# Substitutions in a minibinder against a sigma-70 region 4 protein

The target is an RNA polymerase sigma-70 region 4 domain-containing protein from Hungatella.

Target sequence: MGEEFIKLISDAFSNTEEFTAIEESEFMTDREKEVVLMYYRDKKSPTEIAVDLELSRQRIHQLRNSALVGVRTTLSMVCMPDVKRREFYTTVTEFEDLSNQSKNALMRNKITTPSDIIDYIKKQKGVAPEEAIMKLRNIGRKSAEEICGFLKVKRLLI

Starting binder sequence: NRSEEEEKAVLEFEAKMLVVDAALVKNKEELEKLLIELISEIKKGSSVEKLQSIVDKATKVYNQ

Modelled complex:
């Protein structure tokens, strides 16, 4: 891992509000918070952290990786732009970049917002998003691909 | 429906999420270079089109 990239990671976490959100997060254990903050805020090596916490380097690596999953969840909630938050709950008929056919098909299936679409897709475990949407009444591949493309372009599909 | 400013906010958010995700992946030097470029272009105030291109490339590399 290059020196410039390590600085990039540290700078991504260097905002005081982001470090405060990590400290206050419900998505990490206290030990996980301790490790990730020592690593990125305090800039300690894995060896230094292992000595300080009296744990193996392998355990520090495991804790860091687990903590970063929690960090991603925490920061996605704190840093999400207002426009993206608004759009998840905006009725699909208000978007100019969906065809009337796709809008009508979604509304007939009582799927009114991007949040509804995402929730539906998540319930169809093991199925590609386009295939999941095609299971809805009267939605073919063309409309399913359009709906999924719309979500990807807007960065609403996870 | 988004303003240019709103599009940049979304791309900057995605960049931050990619940086966090990149810390979890092993041996992806191409991803690291793309993310360094992305942050540099954000600081320069580059166009939405330029930022979108780099985000798309980085996302593709991350998912390989």

All structures and binding effects described here are computed predictions, not measurements.

## The binder's first helix and N-terminus

Trial 1 makes Arg2Glu, Ala22Lys and Leu24Arg in the starting design, the initial template. Binder Arg2 forms a salt bridge with target Glu87, Ala22 rests on target Phe5, and Leu24 meets target Asn65 and Leu68. Predicted affinity moves sharply downward. No reliable pose emerges, plausibly because one charge is reversed and two others land on largely nonpolar surface.

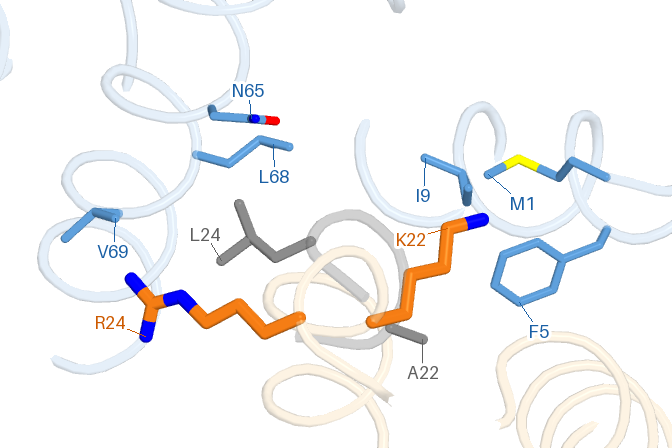
Leu24Arg and Ala22Lys overlaid on the earlier pose near target Phe5, Asn65 and Leu68, with old side chains gray, new ones orange and target residues blue. Only one of the repeated predictions is pictured each time, with dashes for its possible hydrogen bonds; the text counts only contacts that most of the models share.

Trial 2 combines Phe13Gly, Val20Thr and Ala23Glu. Binder Phe13 lies against target Ser76, Cys79, Met80, Pro81 and Lys84, Val20 touches target Phe13 and Arg72, and Ala23 grazes target Leu68 and nearby residues. Modelled recognition is far poorer. The binder has no dependable placement, and losing the aromatic ring is one possible cause.

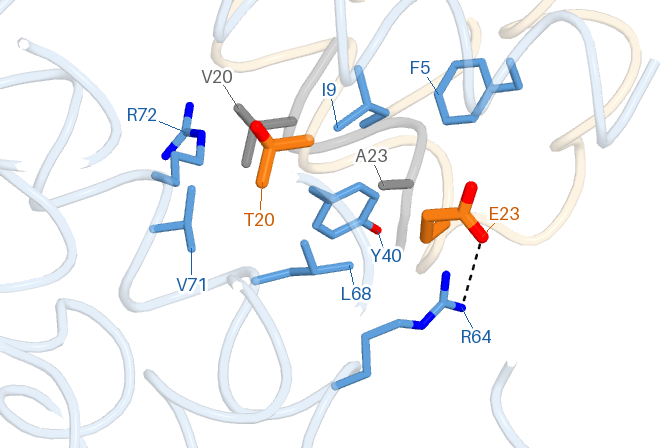
Val20Thr and Ala23Glu near target Tyr40, Arg64, Leu68 and Arg72.

Trial 3 introduces Arg2Glu, Lys16Gln and Leu35Ile. Binder Arg2 and Lys16 pair with target Glu87 and Glu18 respectively, while Leu35 contacts target Phe5. The computed complex appears less stable than the template's. Ile35 still reaches Phe5, but Glu2 has no persistent partner and Gln16 only hydrogen-bonds to Glu18, suggesting a cost from the lost salt bridges.

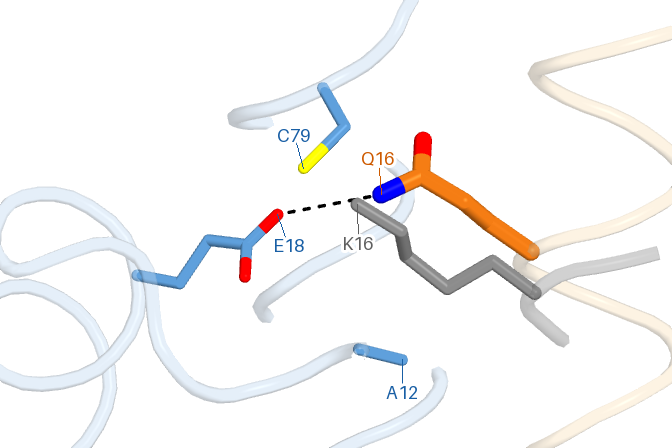
Lys16Gln with target Ala12, Glu18 and Cys79.

## Around the target's N-terminal helix

Trial 4 makes Ala23Pro, Ile36Leu and Ile39Tyr. Binder Ala23 has only glancing contacts, Ile36 touches target Glu4 and Phe5, and Ile39 touches target Leu8. The predicted call is better, and this variant becomes the template. Pro23 settles against target Phe5 and Arg64, Leu36 against target Glu4, Lys7 and Leu8, and Tyr39 against target Leu8, Asp11 and Ala12. Broader packing probably helps, though the three contributions cannot be separated.

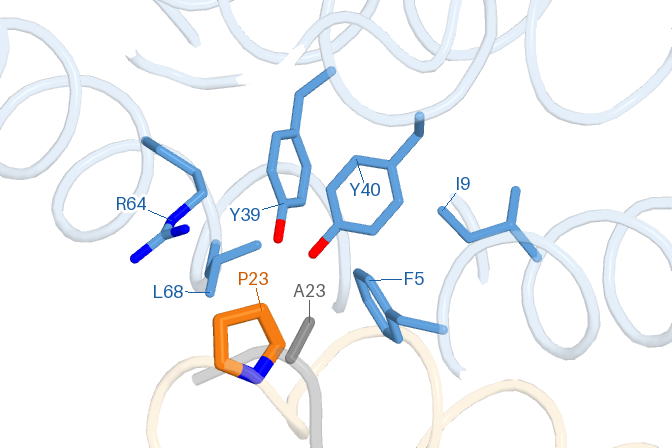
Ala23Pro among target Phe5, Tyr39, Arg64 and Leu68.

## The middle and ends of the first helix

Trial 5 tests Lys16Ala alone. Binder Lys16 forms a salt bridge with target Glu18, hydrogen-bonds to the target Ala12 backbone and lies along target Cys79. Expected affinity falls steeply. Ala16 only brushes target Ala12 and Phe13, so the position appears to need lysine's reach and positive charge.

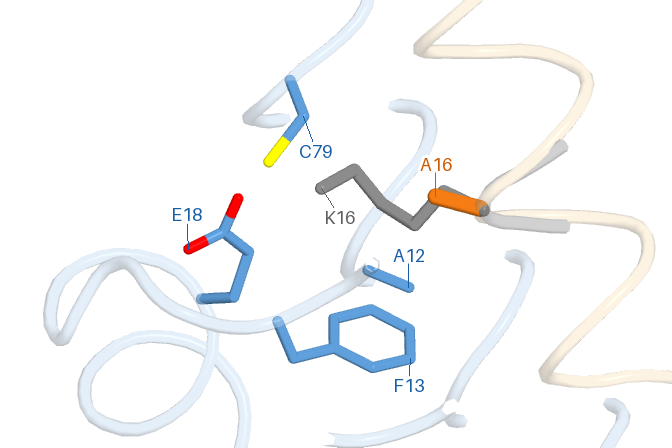
Lys16Ala with target Ala12, Phe13, Glu18 and Cys79.

Trial 6 combines Glu6Arg, Val20Tyr and Lys43Glu. Binder Glu6 and Lys43 pair with target Arg86 and Asp11 respectively, and Val20 sits against target Phe13 and Val71. Predicted recognition is much poorer. The pose is unresolved; both salt bridges would become repulsive pairs, and tyrosine may crowd the valine's site.

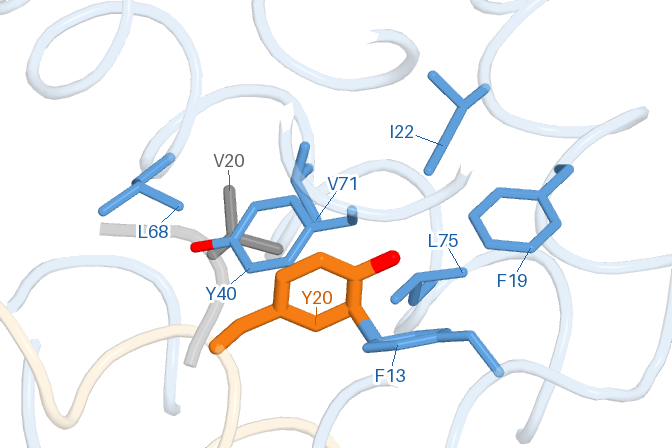
Val20Tyr near target Phe13, Tyr40, Val71 and Leu75.

Trial 7 introduces Glu6His, Pro23Gly and Leu24Phe. Binder Glu6 contacts target Val83 and Arg86, Pro23 target Phe5 and Arg64, and Leu24 target Asn65 and Leu68. The modelled complex appears less stable than the template's. Phe24 adds target Tyr40 and Arg64, but His6 lacks the salt bridge, and Gly23 trades packing for a backbone hydrogen bond to Arg64. Binder Arg2 also loses target Glu87. These losses seem to outweigh the larger ring's contacts.

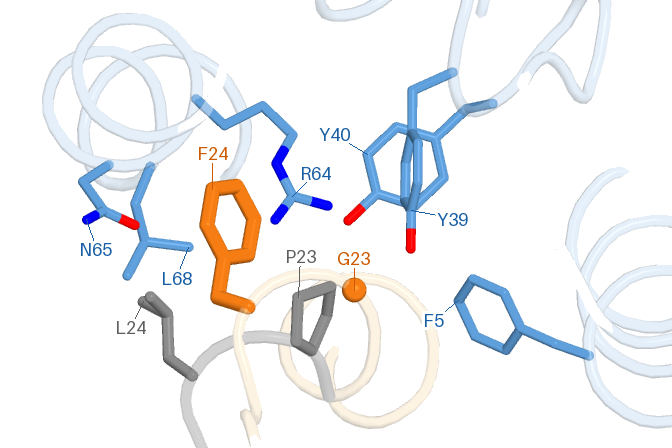
Leu24Phe and Pro23Gly near target Phe5, Tyr40, Arg64, Asn65 and Leu68.

Trial 8 tests Ala22Ile, at a binder position that only grazes target Phe5. The predicted call is far better, and the variant becomes the template. Ile22 packs against the Phe5 ring, and binder Glu32 gains contact with target Glu4. The larger hydrocarbon side chain probably covers nonpolar surface that alanine leaves open.

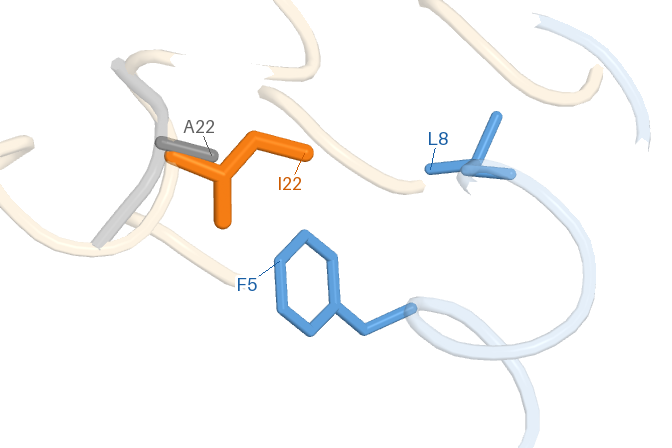
Ala22Ile beside target Phe5 and Leu8.

## Charged positions around the interface

Trial 9 makes Glu6Ile, Glu32Tyr and Lys43His. Binder Glu6 pairs with target Arg86, Glu32 lies against target Glu4 and Leu8, and Lys43 pairs with target Asp11 near target Lys7. Computed affinity drops sharply. No credible pose is found, so any relief of like-charge repulsion apparently fails to offset the other changes, including the removal of two salt-bridging residues.

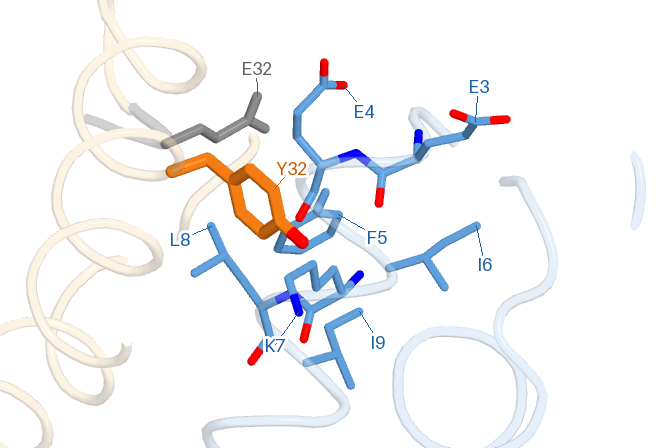
Glu32Tyr overlaid on the earlier pose near target Glu4, Phe5 and Leu8.

Trial 10 combines Glu14Asp, Val20Glu and Glu32Asn. Binder Glu14 pairs with target Lys84, Val20 contacts target Phe13 and Val71, and Glu32 touches target Glu4 and Leu8. Modelled recognition is far poorer. The binder cannot be placed with confidence. Burying a carboxylate at position 20 is a likely cost, and the shorter Asp14 may not reach Lys84.

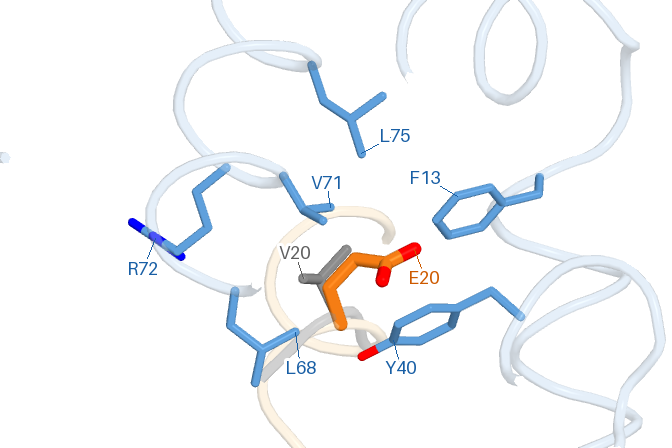
Val20Glu overlaid on the earlier pose near target Phe13, Tyr40 and Val71.

Trial 11 introduces Asn1Lys, Arg2Lys and Tyr39Arg. Binder Asn1 skims target residues 94–96 and Lys154, Arg2 engages target Val83, Glu87 and Lys154, and Tyr39 covers target Leu8, Asp11 and Ala12. The predicted complex appears much less stable than the template's. Lys1 finds no lasting contact, Lys2 keeps the salt bridge but loses Lys154, and Arg39 retains only Asp11. Positive charge alone seems unable to replace the lost packing and backbone hydrogen bond.

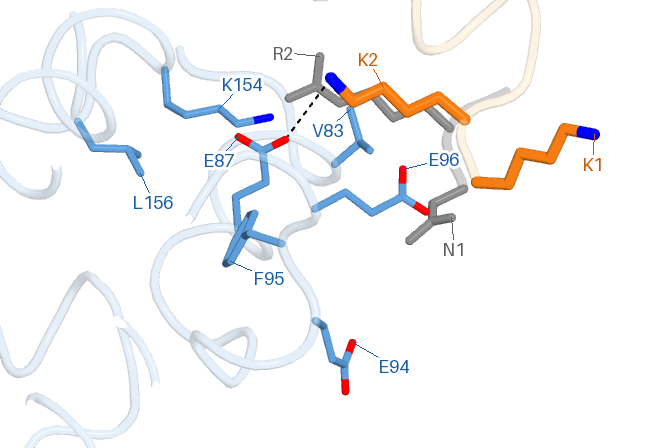
Arg2Lys and Asn1Lys near target Val83, Glu87, Glu96 and Lys154.

## Contacts with target Leu8, Phe5 and Pro81

Trial 12 tests Tyr39Asp, replacing the binder ring that spans target Leu8, Asp11 and Ala12. The computed call is far worse. Asp39 gives up that packing and sits near the negative Asp11, probably adding repulsion to the loss of coverage.

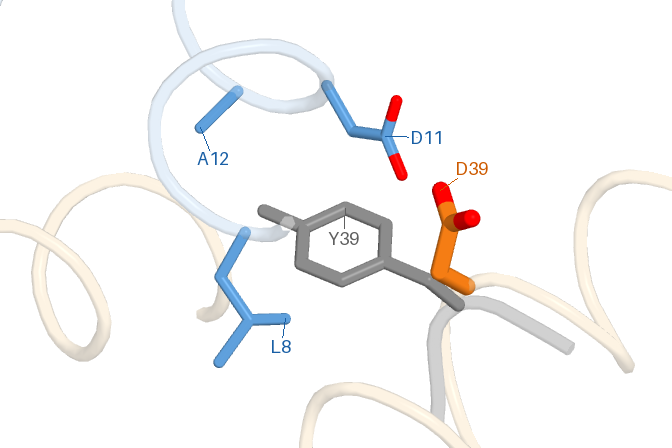
Tyr39Asp with target Leu8, Asp11 and Ala12.

Trial 13 tests Pro23Ala, restoring the starting residue where the binder's proline contacts target Phe5, Tyr39 and Arg64. Predicted affinity moves far downward. Ala23 merely grazes target Arg64, Asn65 and Leu68, and binder Val19 loses target Leu8. The proline ring probably fills this site and may also set the shape of the helix end.

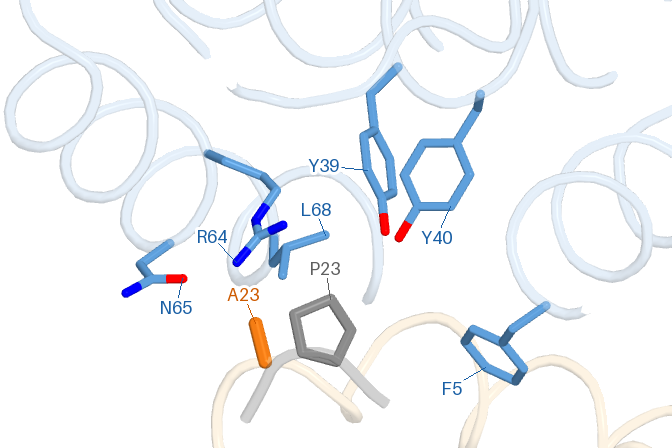
Pro23Ala among target Phe5, Tyr39, Arg64 and Leu68.

Trial 14 makes Glu6Tyr, Val10Ile and Leu36Ile. Binder Glu6 contacts target Val83 and Arg86, Val10 target Pro81 and Arg155, and Leu36 target Glu4, Lys7 and Leu8. Expected recognition is poorer. Tyr6 meets Pro81 instead, Ile10 has no stable contact, and Ile36 loses Lys7. Binder Arg2 also loses its bonds to target Glu87 and Lys154, suggesting a loosened N-terminus.

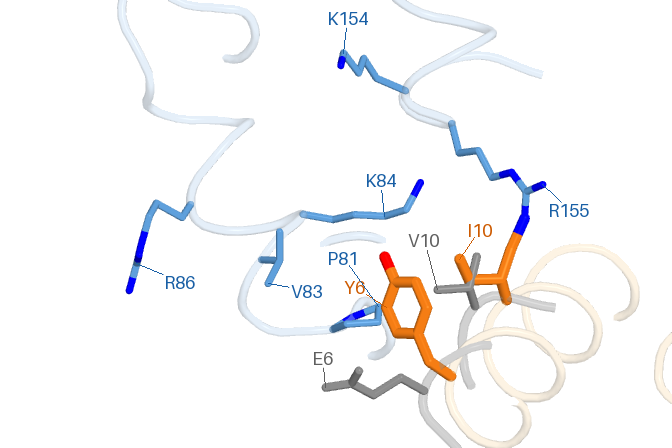
Val10Ile and Glu6Tyr near target Pro81, Val83, Arg86 and Arg155.

## The binder's second helix

Trial 15 tests Leu36Phe, where the binder's leucine rests on target Glu4, Lys7 and Leu8. The modelled complex appears less stable than the template's. Phe36 touches the same residues, while binder Glu32 loses its packing against Glu4. The contacts give no clear explanation.

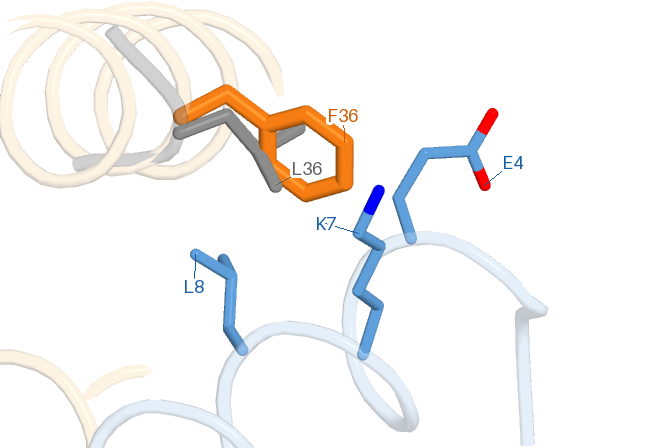
Leu36Phe with target Glu4, Lys7 and Leu8.

Trial 16 tests Leu35Ile, at a binder position that contacts target Leu8. The predicted call is worse. Ile35 keeps that contact, and binder Glu32 again loses its packing against target Glu4. The contacts say little, although a β-branched residue may suit the helix less well.

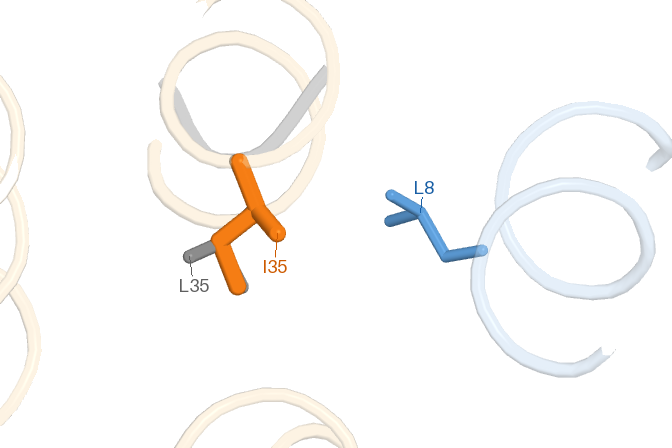
Leu35Ile beside target Leu8.

## The surface around target Pro81

Trial 17 combines Phe13Val, Leu35Thr and Leu36Trp. Binder Phe13 covers the target patch from Ser76 to Lys84, while Leu35 and Leu36 both meet target Leu8. Computed affinity declines steeply. No trustworthy pose results; valine may underfill the patch, threonine adds polarity, and tryptophan may be too bulky.

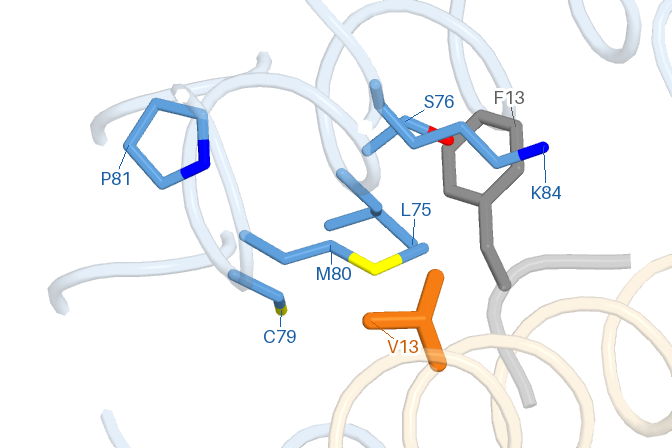
Phe13Val near target Ser76, Cys79, Met80, Pro81 and Lys84.

Trial 18 introduces Val10Asn, Leu36Phe and Val55Ile. Binder Val10 touches target Pro81 and Arg155, Leu36 target Glu4, Lys7 and Leu8, and Val55 target Arg155. Predicted recognition is far poorer. Phe36 keeps its partners, but Asn10 contacts target Lys84 instead and Ile55 only brushes Arg155. Binder Glu14 gains a salt bridge to Arg155, while Arg2 loses target Lys154. Reduced packing here probably adds to the cost seen with Leu36Phe alone.

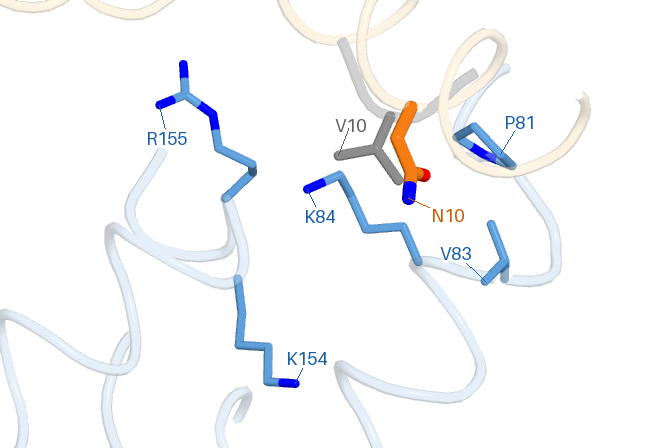
Val10Asn near target Pro81, Lys84 and Arg155.

Trial 19 makes Val10Tyr, Phe13Tyr and Val19Asp. Binder Val10 and Phe13 both contact target Pro81, and Val19 lies on target Leu8, Ile9 and Ala12. The modelled complex appears far less stable than the template's. Its pose is uncertain, and either a buried aspartate or crowding by the tyrosines could be responsible.

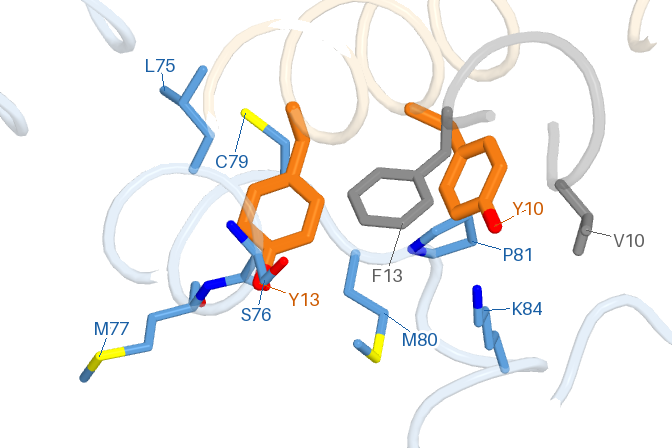
Phe13Tyr and Val10Tyr overlaid on the earlier pose near target Cys79, Met80, Pro81 and Lys84.

## The preferred design and its interface

The best design is the trial 8 template, carrying Ala22Ile, Ala23Pro, Ile36Leu and Ile39Tyr. Its interface is modelled with confidence, and it is predicted to bind far better than the starting design.

Final binder sequence: NRSEEEEKAVLEFEAKMLVVDIPLVKNKEELEKLLLELYSEIKKGSSVEKLQSIVDKATKVYNQ

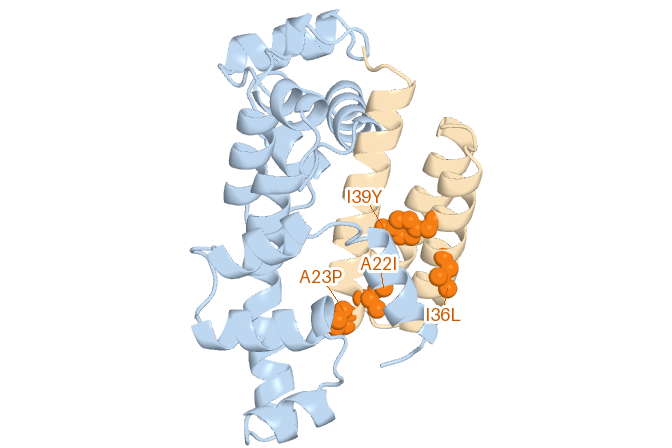
The final complex, with the target pale blue, the binder pale orange and side chains that differ from the start as orange spheres.

The predictions favor close nonpolar packing on the target's N-terminal helix: binder Ile22 and Pro23 against target Phe5, leucines at binder positions 35 and 36 against target Leu8, and binder Tyr39 across target Leu8, Asp11 and Ala12. They also favor the long, positive Lys16 opposite target Glu18. Single substitutions support each of these choices.

Evidence elsewhere comes from combined substitutions and is less specific. It favors keeping binder Phe13 on the patch around target Pro81, compact valines at positions 10, 19 and 20, and the salt bridges from binder Arg2, Glu6, Glu14 and Lys43 to target Glu87, Arg86, Lys84 and Asp11 respectively.

The predictions disfavor charges on the nonpolar face, an acid at binder position 39, and shortening Lys16 or Pro23 to alanine. Extra bulk helps where a contact is underfilled, as at position 22, but neither a larger ring at 36 nor an isomer at 35 matches the leucine already there.